The target is molybdopterin-guanine dinucleotide biosynthesis protein B from Larsenimonas rhizosphaerae. The site is mostly loop, including a histidine-rich stretch, with a small contribution from helical residues.

Target sequence: MPHDSSPAPVVTLGISGFSNSGKTTLIEAMVSRMAGPSCIVVVIKHSHHHVVPFQPGSDSERFRSAGASDVLLSAANGLEQQGQWCPGVLPTLKELLNYAGKSAPDLVLLEGFKDVAGLPRLWLHRGNHLPSEQEEAYLARSLAVVTDYPALFPALTRLPLDNPDEVARWVQLWRAGFTSTNE

The starting design is a helical minibinder of 66 residues: METKIEKLEKAVAKALEELAKKGSPYAKKMAEDFEKLVEKGKTMEKDEYIDELQDLLNDLERQLKQ

All structures and binding outcomes here are computational predictions, with nothing measured at the bench.

In the starting model, the binder's helix 3 runs from the target's K114, S132, Q134 and Y138, past F18, S19 and N20, to H48 and H49. Helix 2 meets the target loop from H49 to P53. Each round makes one substitution in the template, meaning the best design so far.

## Round 1: E48W

E48W, early in binder helix 3, is predicted to leave binding essentially unchanged, so the template stays. The glutamate forms a salt bridge with target K114 and hydrogen bonds to Q134 and Y138. Tryptophan instead lies against those residues and reaches F18 and W123. The added packing plausibly makes up for the lost polar interactions.

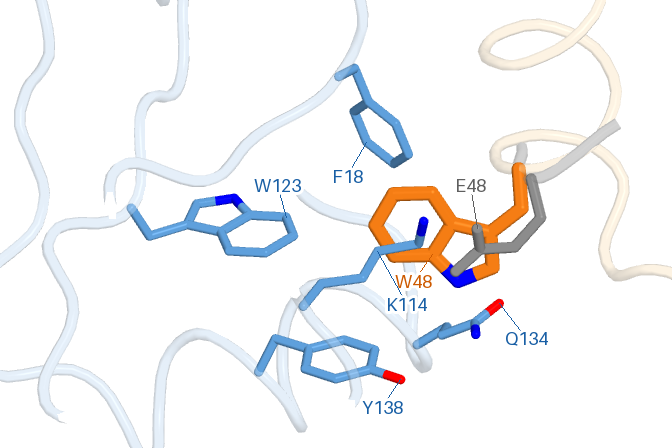
E48W, with the old side chain in gray, the new one in orange, and target F18, K114, W123, Q134 and Y138 in blue. These views use one predicted model apiece and draw its polar contacts as dashes; the text goes by what most predictions agree on, which may be fewer bonds.

## Round 2: E52L

One turn along helix 3, E52L is predicted to destabilize the complex severely and is dropped. The glutamate rests against target H48, whereas the leucine variant cannot be docked reliably. An acid may suit this histidine-rich loop better than a hydrocarbon does, though the contact alone hardly explains so large a loss.

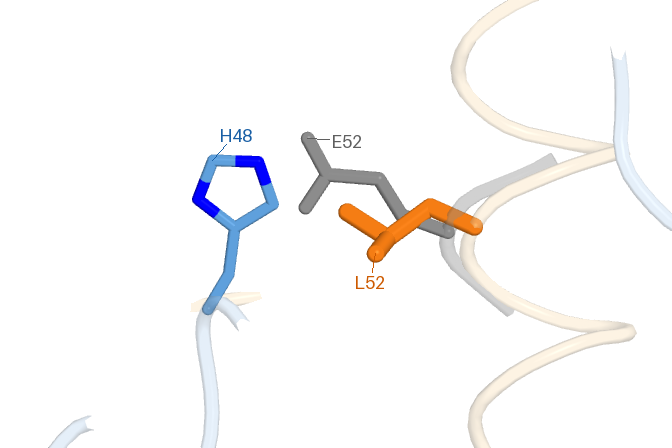
E52L beside target H48, with the variant laid onto the template's pose.

## Round 3: M30F

M30F, in helix 2, is predicted to boost binding and enters the template. Methionine only grazes target H49 and H50, while phenylalanine settles against V52. A rigid aromatic ring probably makes a better hydrophobic partner for that valine. Elsewhere, binder Q63 gains a hydrogen bond to target Q55 and binder E48 gains packing with Y138, although the binder loses some packing with target P53, Q134 and F18.

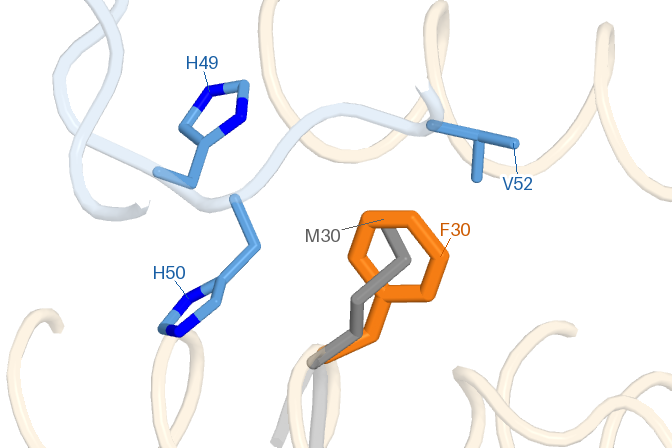
M30F with target H49, H50 and V52.

## Round 4: D55H

For D55H, in the middle of helix 3, the predicted effect is strongly negative, and the aspartate stays. It hydrogen bonds to target H49, and with histidine in its place no convincing binding mode emerges. A bulky, largely neutral ring is probably a poor substitute for a compact acceptor facing a histidine.

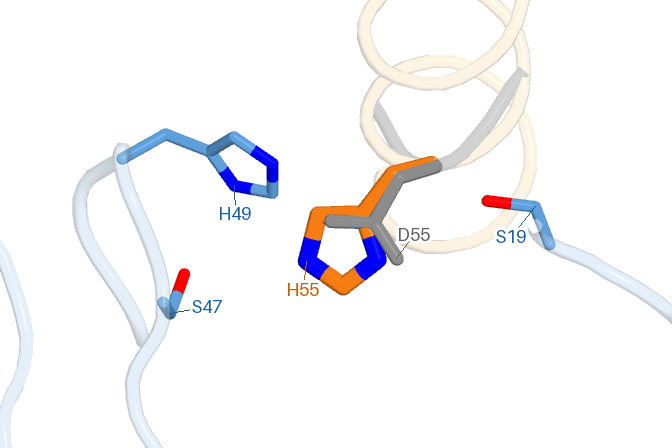
D55H superposed on the template's pose, with target S19, S47 and H49.

## Round 5: D55E

At the same position, D55E is predicted to diminish binding and is also set aside. Glutamate keeps the charge but loses the hydrogen bond to target H49, merely brushing that residue, S19 and H48. Taken with the histidine result, this suggests that the acid helps and that its reach matters too.

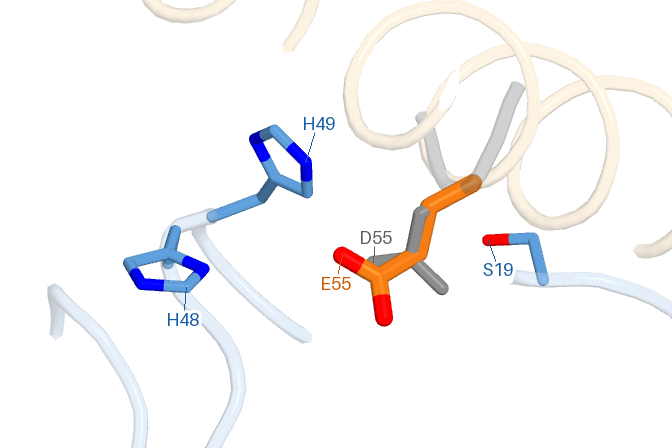
D55E with target S19, H48 and H49.

## Round 6: Q54V

Q54V, also in helix 3, is predicted to destabilize the complex greatly, leaving the template as it is. Glutamine lies against target S19, but the valine variant has no dependable placement. Valine is short, nonpolar and beta-branched, so it may both miss the loop and sit less comfortably in the helix.

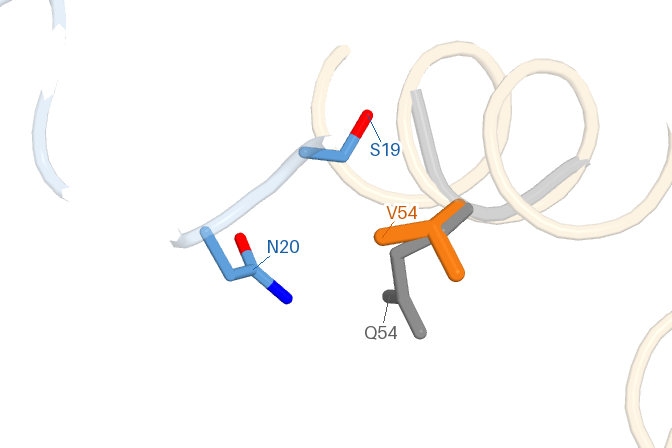
Q54V overlaid on the template's pose, near target S19 and N20.

## Round 7: E48D

Shortening the acid at position 48 with E48D is predicted to stabilize the complex, and this variant becomes the template. Glutamate pairs with target K114 and hydrogen bonds to Y138, but also sits close to the negative charge of D115. Aspartate keeps the salt bridge and that hydrogen bond, adds one to Q134, and no longer crowds D115. The likely gain is the same attraction with less repulsion. Binder E45 also recovers its packing with target Q134.

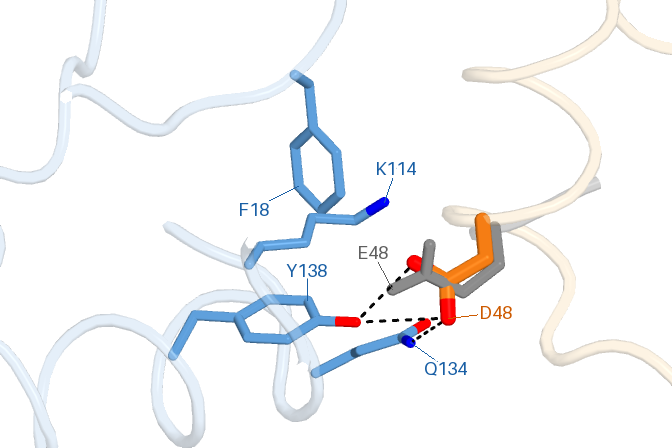
E48D among target F18, K114, Q134 and Y138.

## Round 8: N58H

N58H, farther along helix 3, has a strongly negative predicted effect and is discarded. Asparagine hydrogen bonds to target N20, whereas histidine finds no lasting partner. Binder D51 also loses hydrogen bonds to target S19, so the larger ring may disturb how the helix sits along this whole loop.

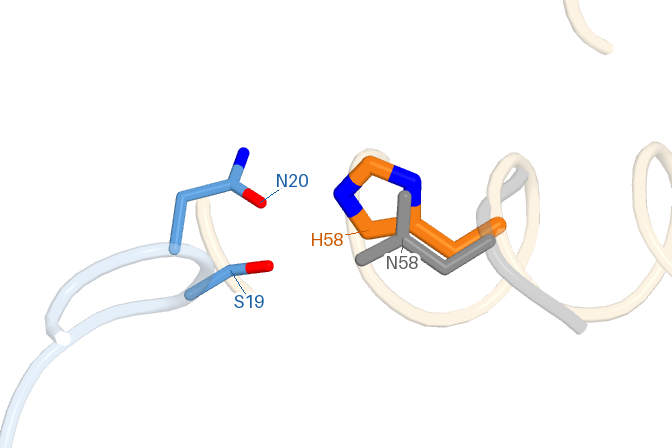
N58H with target S19 and N20.

## Round 9: Q66N

At the binder's C terminus, Q66N is predicted to be about neutral and is not adopted. Glutamine leans on target Q55, which the shorter asparagine scarcely reaches, while binder D47 picks up packing with target Q134. The terminal contact appears to contribute little.

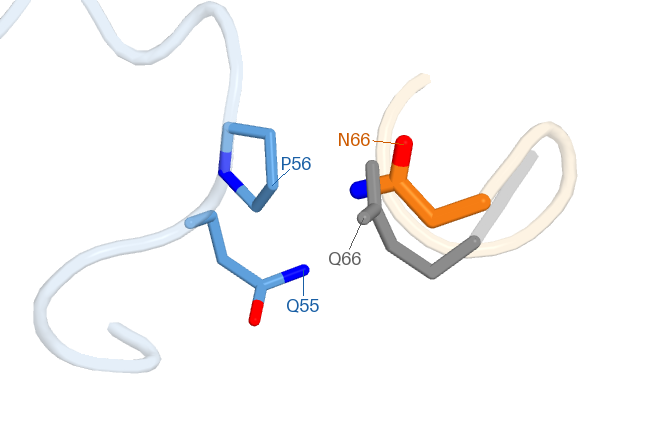
Q66N beside target Q55 and P56.

## Round 10: E52L

E52L, now on a template carrying F30 and D48, is predicted to diminish binding sharply and is rejected. As before, the glutamate lies against target H48 and the leucine variant yields no trustworthy complex. The gains elsewhere apparently do not make this position any more tolerant of leucine.

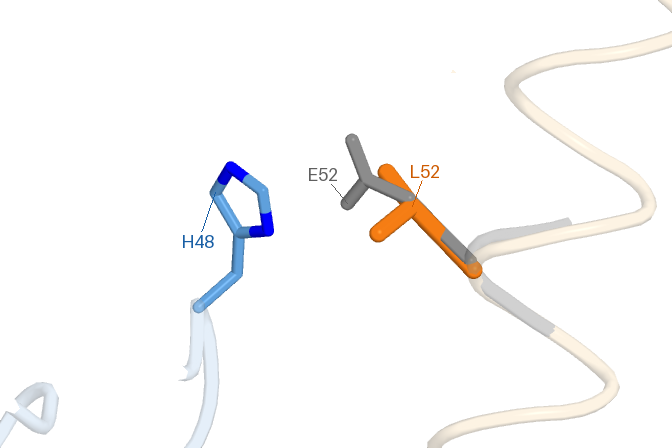
E52L placed on the template's pose, next to target H48.

## Round 11: D48K

The charge reversal D48K is predicted to destabilize the complex markedly, so D48 remains. The salt bridge to target K114 and the hydrogen bonds to Q134 and Y138 give way to a salt bridge with D115. Binder E45 now hydrogen bonds to target Q134 instead of packing against it. These new pairings seem poor compensation, perhaps because they come with a positive charge near K114.

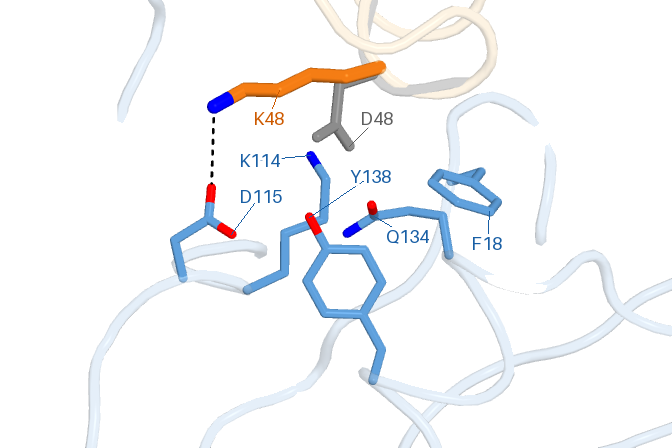
D48K with target F18, K114, D115, Q134 and Y138.

## Round 12: D51Y

For D51Y, in helix 3, the predicted effect is large and negative, and the template holds. The aspartate sits against target F18, hydrogen bonds to both the backbone and side chain of S19, and forms a salt bridge with K114. The tyrosine variant finds no well-defined pose. It removes the charge and probably needs more room than this spot offers.

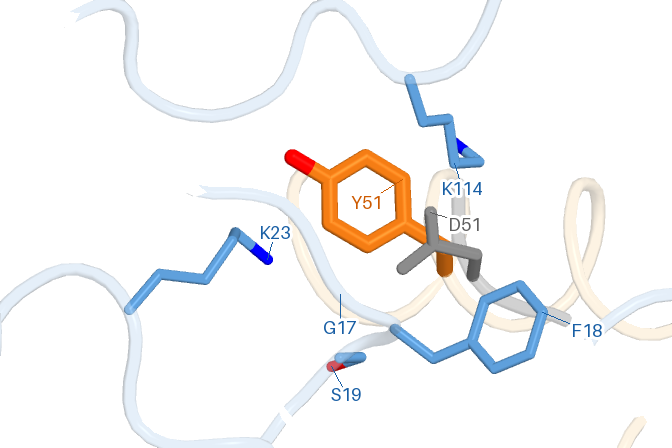
D51Y with target G17, F18, S19, K23 and K114.

## Round 13: Q54K

Q54K is predicted to diminish binding and is not kept. In this template the glutamine packs against target S19 and N20, and lysine only skims them. Lysine is long and favors helices, which may explain why it costs less than valine, but the neutral amide seems the best fit of the three for this polar loop.

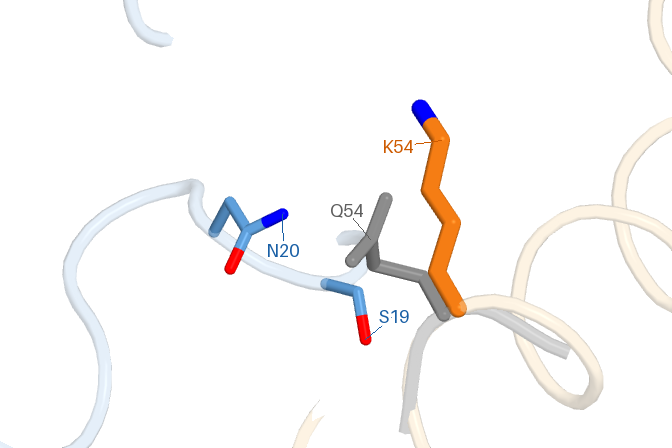
Q54K beside target S19 and N20.

## Round 14: D47N

Near the start of helix 3, D47N is predicted to diminish binding substantially, so the acid stays. Both side chains contact target F18 and hydrogen bond to S132, so the local contacts do not explain the loss. Nearby, however, binder D48 loses its hydrogen bond to target Y138, and binder D51 loses hydrogen bonds to S19. The charge at 47 may help seat this acidic stretch.

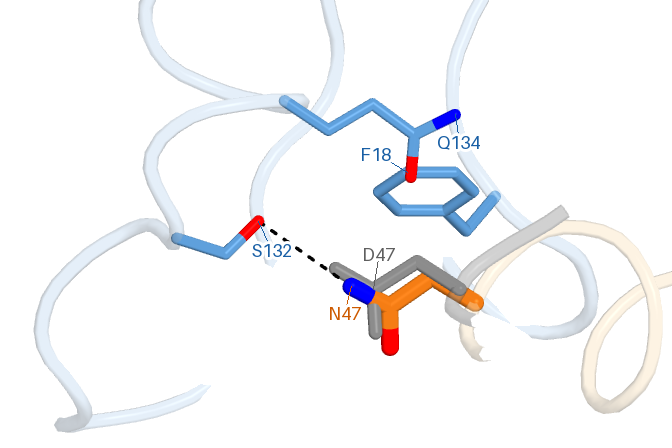
D47N with target F18, S132 and Q134.

## Round 15: D47L

D47L is predicted to destabilize the complex heavily and is dropped too. Leucine gives up the contacts with target F18 and S132 and lies against Q134, where binder E45 loses its packing. Both replacements at 47 remove the carboxylate, which points to charge as the shared cause.

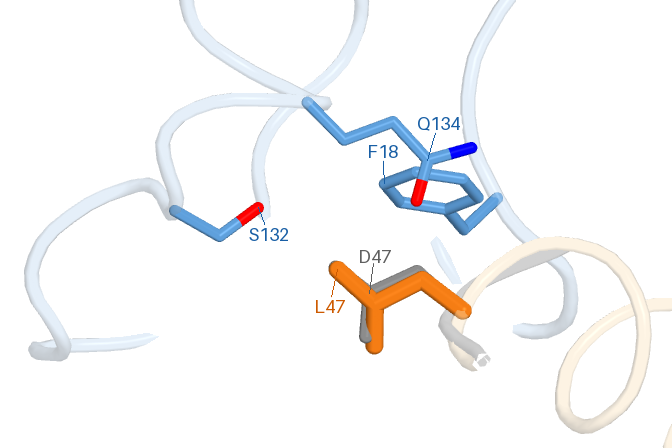
D47L with target F18, S132 and Q134.

## Round 16: K29A

Over on helix 2, K29A is predicted to boost binding and joins the template. Lysine and alanine both pack against target H50, and the only new contact is between binder D47 and target Q134, so the contacts offer little explanation. Removing a flexible, positive side chain beside the histidines may preserve the packing at a lower entropic or electrostatic cost.

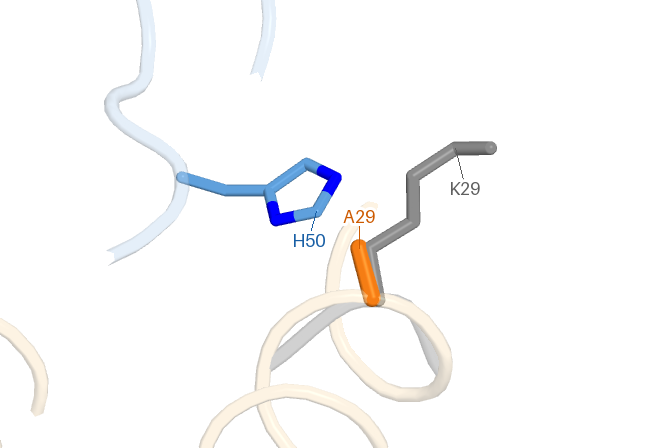
K29A beside target H50.

## Round 17: D48Q

With D48Q the predicted effect is negative, and the aspartate is retained. Its links to target K114, Q134 and Y138 disappear, leaving glutamine in glancing contact with D115. A neutral amide offers neither the salt bridge of an acid nor the broad packing of tryptophan, though it presumably avoids the repulsion that lysine brings.

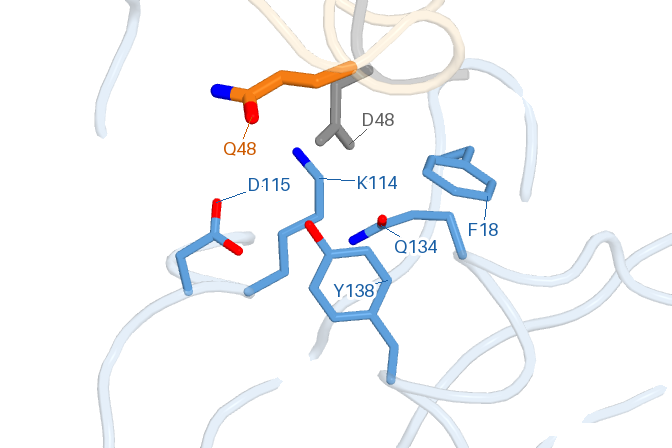
D48Q among target F18, K114, D115, Q134 and Y138.

## Round 18: D51Y

D51Y, repeated with A29 in place, is predicted to destabilize the complex drastically and is discarded. The aspartate still engages target F18, the S19 backbone and K114, while the tyrosine variant again lacks a credible docking. This strengthens the inference that a small acid suits the spot.

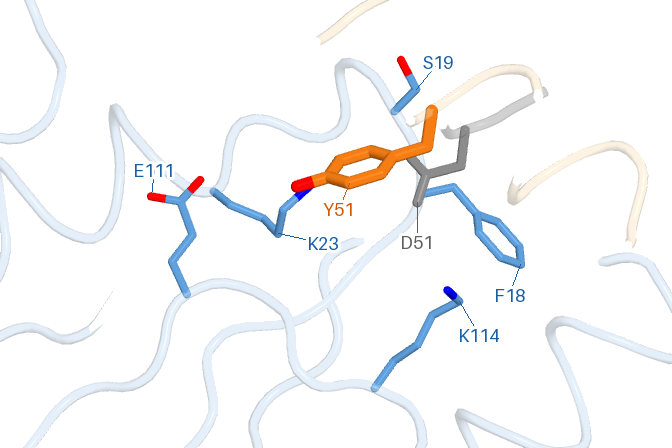
D51Y with target F18, S19, K23, E111 and K114.

## The resulting design

The best design carries K29A, F30 from M30F, and D48 from E48D: METKIEKLEKAVAKALEELAKKGSPYAKAFAEDFEKLVEKGKTMEKDDYIDELQDLLNDLERQLKQ

Together these substitutions are predicted to boost binding greatly over the start, and the interface is modelled with confidence.

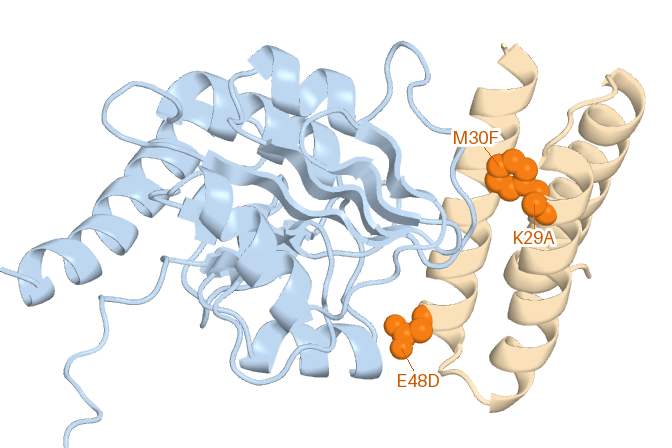
The whole final complex, with the target in pale blue, the binder in pale orange, and the side chains that differ from the start as orange spheres.

The predictions favor a cluster of short acids early in binder helix 3. D47 meets target F18 and S132, D48 engages K114, Q134 and Y138 while staying clear of D115, and D51 links K114 to the S19 backbone. Farther along, they favor polar side chains matched to the loops: binder E52 against target H48, Q54 against S19 and N20, and N58 bonded to N20. Aspartate is also preferred at binder position 55, although its hydrogen bond to target H49 is not evident in the final model.

On helix 2, the preference is for an aromatic ring at 30 against target V52 and a small residue at 29 beside H50. Binder Y26, D33, L56, D59 and Q63 also line this part of the target but are untested.

The changes to avoid, by these predictions, are neutralizing or reversing the short acids, lengthening D55, putting rings at 51, 55 or 58, and placing aliphatic residues at 52 or 54 or lysine at 54. Side-chain length deserves as much attention as charge, since at both 48 and 55 the modelled complex prefers aspartate to glutamate.